The binder covered an exposed strand on the surface of YajC, a bacterial accessory subunit of the Sec translocon, together with the turn leading into it and a neighboring hydrophobic patch. The binder was an antibody Fv. All structures, and every effect on binding, were computational predictions rather than measurements.

Target sequence: MFKGKRHKEHQAMLSKLAAGDEVVTAGGLLGKVTEVNDSFVTVEIADGVRIKVQRQQISQLVPKGTYKSA

Starting design: VH: QVQLLESGGKLVKPGGSLRLSCAASGFTFSDSTMIWIRQAPGKGLEWISYIKSDGVPFIYADSLMGRFTISRDNAKNSLYLQMNSLRTEDTAVYYCARRKQIELGLIELEAGLAHWGQGTLVTVSS VL: DIVMTQSPLSLPVTPGEPASISCRSSQSVLLIFGLNLLEWYLQKPGQSPQLLIYLASNRDSGVPDRFSGSGSGTDFTLKISRVEAEDAGVYYCMQSFGPPRTFGGGTKVEIK

Co-folded model of the target and the binder:
């Protein structure tokens, strides 16, 4: 299996994920991380609604405050 | 067995203050989102405010903003509502309630107010 | 605010007959994954409200199976297949999709 530069940058981002980070999933869902486990990241997508997302399905970090303003 | 018991409701004059309490038992209070809901006599239900397990409060109505403060004391399993600058339209039965948490596969959500107290009557009248 | 409109406002019912209560929201309360953030409550005379249905169609623990909820998006229905005397009271729908959470105006079910 071959890995490119973009894969390494993505893996570095995933390794730094923490509660409080705001993210977009591969499916396009915006949310705030509430918990990070080895395989899954728990993401709040609406008030009182959380989903468990496979770690690699987090596509990017977004600036703090994005979740509330969107 | 989950129990919620409100107290502190009484007759107060307009402009007065009152603190309501809700004593909780039968569940892990520190993990629960707690809610105040009121019902004016002969009227429907109004969701006033809630406070998450971490102590972050939310008050919905602008007319209550700055007058009402929700708080909790996890060591005493107690929820509070401090009401200031009371008006006649604040006359109501005040209920505390607990938000149910459910899991649906990979989804966790708060759905349902499965537990309610008996209510405490606040009357604001000259 | 999302306005929740219930009909009818009053519903007299003979024991043993079915009852149907409508709740309509001013905008969709359907979240992703098919989650309709809609709840039903019963307030019996002199009592606190009690949860009947959450997520539009799920009965809370201990709620008899004669109660069923249905609907999606903006239109929801609570049905009681055979009304019993203890079912008298005011029924409220509530949406938890938007801030603030809002209740419907209530439907008073009376036993004839």

Heavy and light chain residues carry the prefixes H: and L:, and target residues carry none. Numbering is sequential along each chain and follows no antibody scheme.

In the starting design, CDR-H3 ran alongside the target strand, with backbone hydrogen bonds from H:Leu106, H:Glu108 and H:Glu110 to Lys52, Arg50 and Gly48, respectively. CDR-L1 lay against Leu29, Ala46, Val49 and Ile51. Asp47, in the turn, formed salt bridges with H:Lys52 and L:Arg101 and a hydrogen bond with H:Tyr50. This design was the initial running best.

The first mutant changed L:isoleucine 32, which rested against Leu29, to methionine. It was predicted to match the running best and was not kept. Methionine reached Ile45 as well as Leu29, and L:Phe33 also met Ile45, but the extra hydrophobic contact apparently added little.

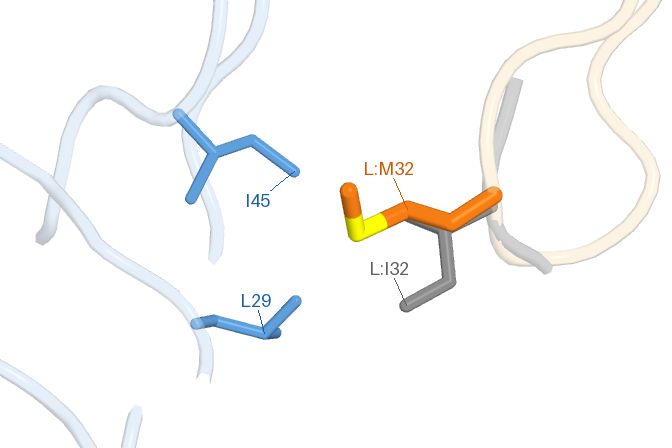
L:isoleucine 32 to methionine beside Leu29 and Ile45, with the old side chain in gray, the new one in orange and target residues in blue. Only one of the repeated predictions is pictured each time, with dashes for its possible hydrogen bonds; only those that persist from model to model count as bonds in the text.

The next mutant combined L:leucine 31 to isoleucine with L:arginine 101 to asparagine. The leucine had touched Ala46 and Val49, and the arginine had paired with Asp47. Introducing both was predicted to lower binding, and they were discarded. L:Ile31 retained only Val49, while the short, neutral L:Asn101 made no lasting contact. Either loss could have been responsible.

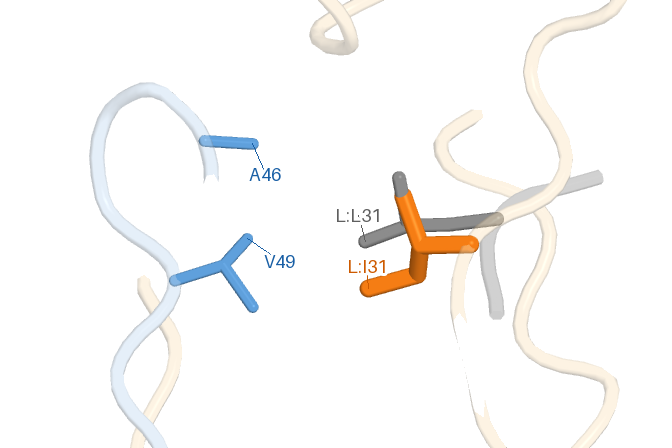
L:leucine 31 to isoleucine, with Ala46 and Val49.

H:isoleucine 107, which grazed Val49, Arg50 and Ile51, was changed to aspartate. The substitution greatly reduced predicted affinity and was rejected. The mutant could not be placed reliably on the target. A carboxylate may have been costly beside this largely hydrophobic surface, even though the isoleucine had touched it only lightly.

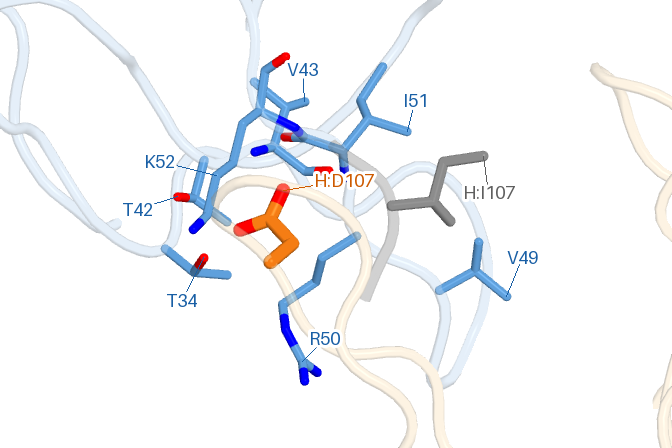
H:isoleucine 107 to aspartate, overlaid on the earlier pose near Val49, Arg50, Ile51 and Lys52.

H:glutamate 108 was changed to proline. The glutamate had lain against Arg50, hydrogen-bonded to its backbone and formed salt bridges with Arg50 and Lys52. This binder was predicted to fall far short of the running best and was dropped. No dependable bound structure emerged. Proline lacks an amide hydrogen and restricts the backbone, so it probably disrupted the strand pairing.

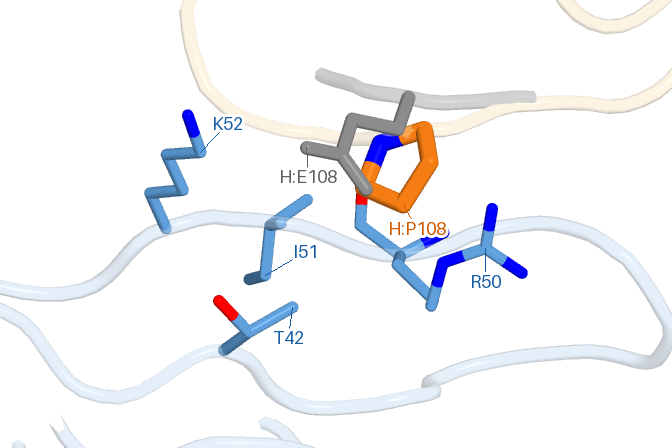
H:glutamate 108 to proline, overlaid on the earlier pose near Thr42, Arg50, Ile51 and Lys52.

L:isoleucine 32, in contact with Leu29, was next changed to proline. Introducing proline was predicted to raise binding, and this mutant became the running best. L:Pro32 touched the same Leu29, so the contacts did not explain the gain. Its ring may have held CDR-L1 in a suitable shape.

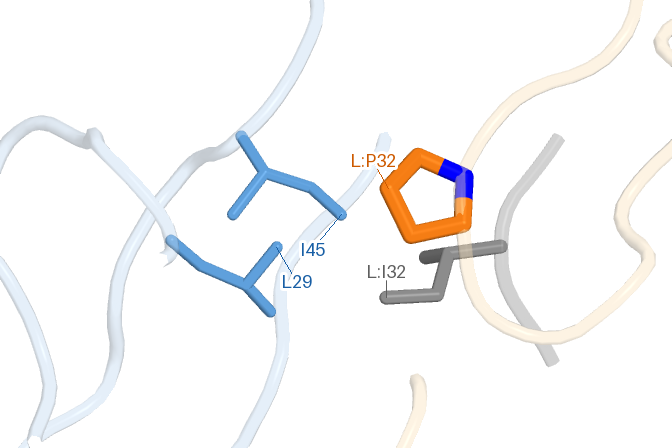
L:isoleucine 32 to proline, with Leu29 and Ile45.

H:glutamate 103, a CDR-H3 residue with no persistent target contact, was changed to threonine. The substitution was neutral with respect to predicted affinity and was not adopted. Threonine also stayed clear of the target, which probably explained the indifference.

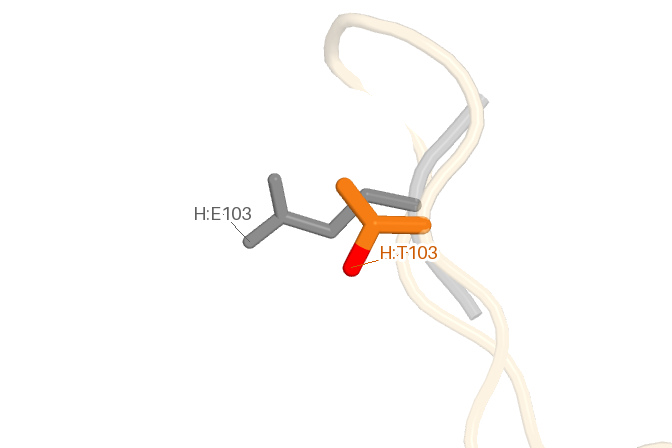
H:glutamate 103 to threonine, with no target residue near enough to be drawn.

H:leucine 106 to phenylalanine was then paired with H:glutamate 108 to isoleucine. Besides their backbone bonds, the leucine had leaned on Lys52 and the glutamate had bridged Arg50 and Lys52. The binder was predicted to outbind the running best, and both changes were carried forward. The backbone bonds survived, H:Phe106 settled against Ile51, and H:Ile108 lay on Arg50 and Lys52. H:Glu103 gained a salt bridge with Lys52, while H:Ile107 lost touch with Ile51. Nonpolar packing, including on the aliphatic stems of the basic residues, may have outweighed the lost salt bridges, although neither change was tested alone.

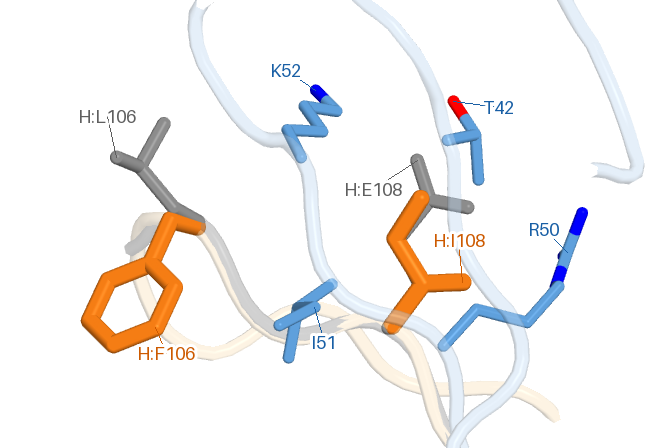
H:leucine 106 to phenylalanine and H:glutamate 108 to isoleucine, with Thr42, Arg50, Ile51 and Lys52.

Another mutant changed H:isoleucine 108, on Arg50 and Lys52, to methionine and returned L:proline 32, on Leu29, to isoleucine. Introducing the pair was predicted to weaken binding, so neither was retained. H:Met108 preserved the contacts at its position, but L:Ile32 only brushed Leu29 and Ile45. The links from H:Gln101 to Arg50, H:Glu103 to Lys52 and L:Phe33 to Leu29 disappeared. The decline was consistent with undoing the earlier proline gain, though methionine could also have contributed.

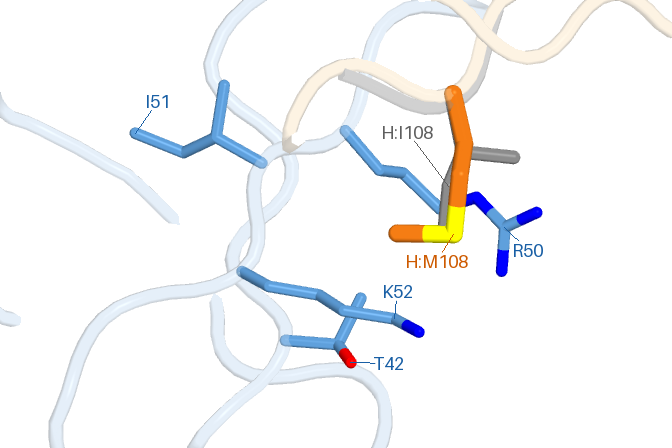
H:isoleucine 108 to methionine, with Thr42, Arg50, Ile51 and Lys52.

H:phenylalanine 106 to methionine was tested with L:arginine 101 to tyrosine. The old side chains had engaged Ile51 and Asp47, respectively. The double substitution sharply reduced predicted affinity and was set aside. H:Met106 kept its backbone bond but shifted its side-chain contact to Lys52. L:Tyr101 offered Asp47 a hydrogen bond in place of a salt bridge, and H:Tyr50 moved against Asp47. The lost aromatic packing, the lost charge or both may have mattered.

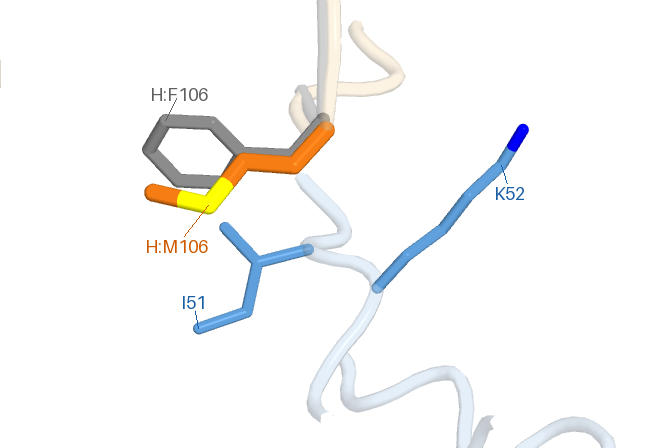
H:phenylalanine 106 to methionine, with Ile51 and Lys52.

H:lysine 52, the CDR-H2 partner of Asp47, was changed to arginine, and L:phenylalanine 97, which had no stable target contact, to tyrosine. This binder was predicted to perform about as well as the running best, which stayed in place. H:Arg52 paired with Glu44 instead, L:Tyr97 remained unengaged, and H:Glu103 lost its bridge to Lys52. One acidic partner seemingly stood in for the other.

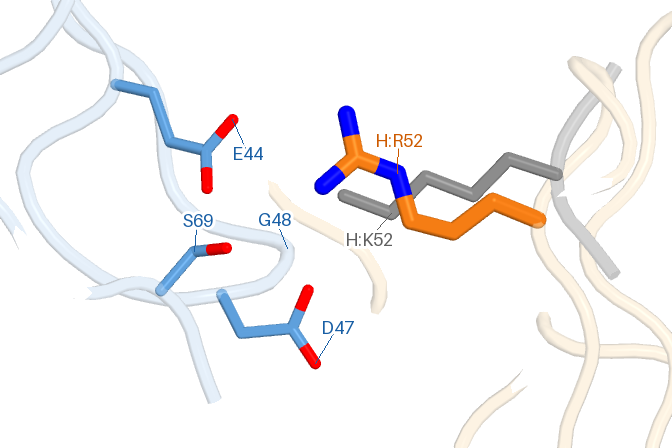
H:lysine 52 to arginine, with Glu44, Asp47, Gly48 and Ser69.

H:leucine 109, which sat against Val49, was changed to alanine. Introducing alanine was predicted to strengthen binding, and the mutant became the running best. H:Ala109 merely skimmed Gly48 and Val49, so added contact was not the reason. A smaller side chain may have relieved crowding beside the paired strands.

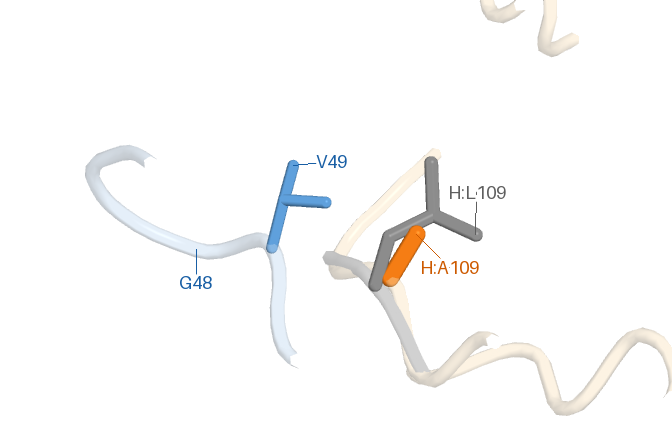
H:leucine 109 to alanine, with Gly48 and Val49.

H:lysine 52 to arginine was next combined with H:glutamate 110 to tryptophan. The lysine had paired with Asp47, and the glutamate had touched Gly48 and bonded to its backbone. The double substitution greatly diminished predicted affinity and was rejected. H:Arg52 again turned to Glu44, H:Trp110 kept both interactions with Gly48, and L:Pro32 lost Leu29. Arginine had been tolerated in a different background, which cast suspicion on the bulky tryptophan without isolating it.

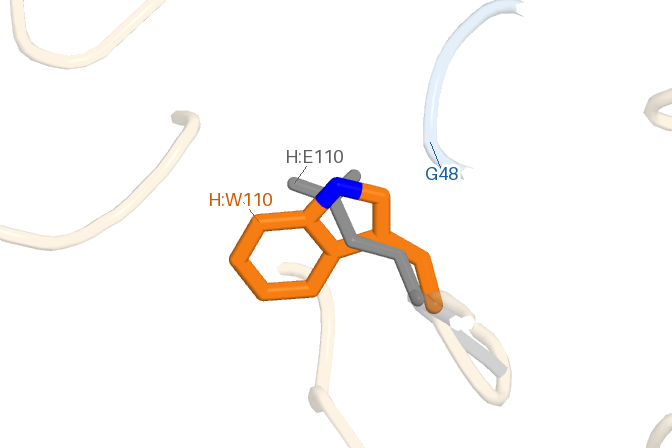
H:glutamate 110 to tryptophan, with Gly48.

H:alanine 109, in light contact with Gly48 and Val49, was changed to glutamate. The binder was predicted to underperform the running best by a wide margin and was discarded. Glutamate touched the same residues just as lightly, while H:Lys52 gained a bridge to Glu44 and L:Arg101 pressed against Asp47. These contacts did not account for the loss. A larger, charged side chain may have been unwelcome beside Val49 and the acidic turn.

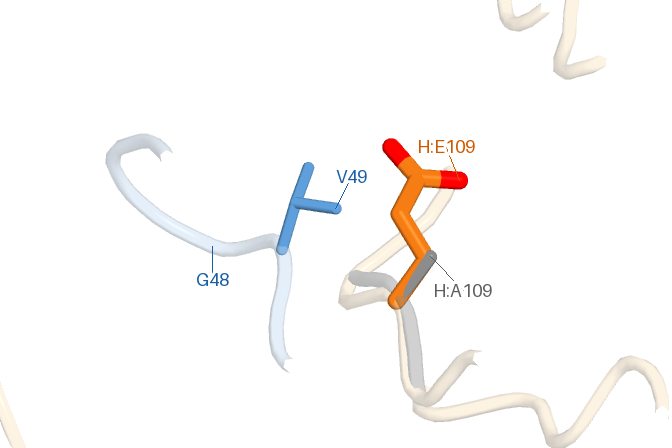
H:alanine 109 to glutamate, with Gly48 and Val49.

H:glutamate 103, by now bridged to Lys52, was changed to glutamine. Introducing glutamine was predicted to leave binding essentially intact, and the running best was unchanged. H:Gln103 made only glancing contact with Lys52, suggesting that the salt bridge had contributed little.

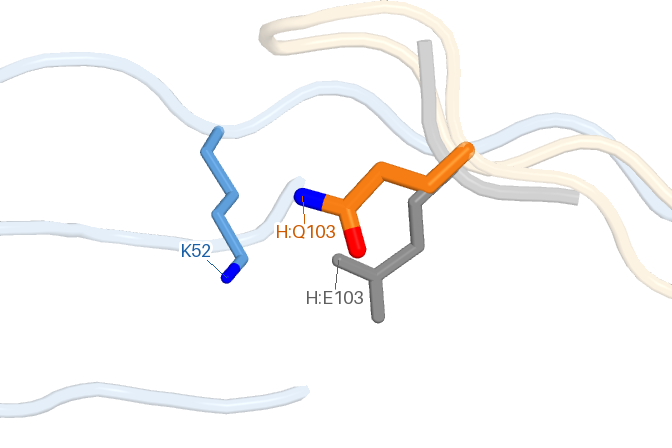
H:glutamate 103 to glutamine, with Lys52.

H:glutamine 101, hydrogen-bonded to Arg50, was changed to arginine. The substitution had little effect on predicted affinity and was not kept. H:Arg101 brought a like charge close to Arg50 without evident penalty, perhaps because both flexible side chains could remain solvated.

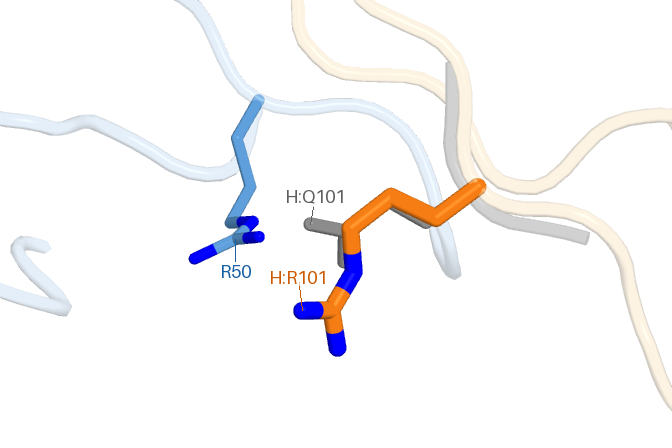
H:glutamine 101 to arginine, with Arg50.

The best design overall carried L:Pro32, H:Phe106, H:Ile108 and H:Ala109. Its interface was modelled with confidence, and it was predicted to bind far better than the starting design.

Final design: VH: QVQLLESGGKLVKPGGSLRLSCAASGFTFSDSTMIWIRQAPGKGLEWISYIKSDGVPFIYADSLMGRFTISRDNAKNSLYLQMNSLRTEDTAVYYCARRKQIELGFIIAEAGLAHWGQGTLVTVSS VL: DIVMTQSPLSLPVTPGEPASISCRSSQSVLLPFGLNLLEWYLQKPGQSPQLLIYLASNRDSGVPDRFSGSGSGTDFTLKISRVEAEDAGVYYCMQSFGPPRTFGGGTKVEIK

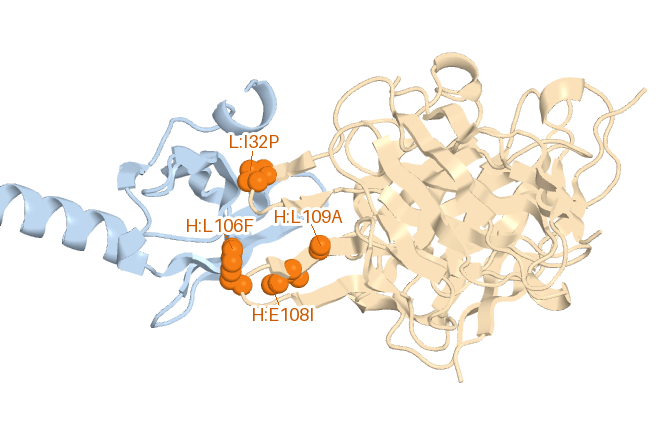
The final complex, with the target in pale blue, the binder in pale orange and side chains differing from the start as orange spheres.

Taken together, the predictions favored a binder that paired its backbone with Gly48, Arg50 and Lys52 through H:110, H:108 and H:106. Along this stretch they favored phenylalanine at H:106 against Ile51 together with isoleucine at H:108 across Arg50 and Lys52, a hydrophobic residue at H:107, and a small, uncharged one at H:109. The hydrophobic patch was best covered by L:Leu31 on Ala46 and Val49, L:Pro32 on Leu29, L:Phe33 on Leu29 and Ile51, and L:Leu37 on Val49. Asp47 was met by H:Tyr50 and the positive charges of H:Lys52 and L:Arg101. Both mutants lacking that arginine fared worse, though each carried a second change.

The polar side chains at H:101 and H:103 tolerated the replacements tried. The predictions argued against acidic residues at H:107 and H:109, proline within the paired strand at H:108 and, less certainly, tryptophan at H:110.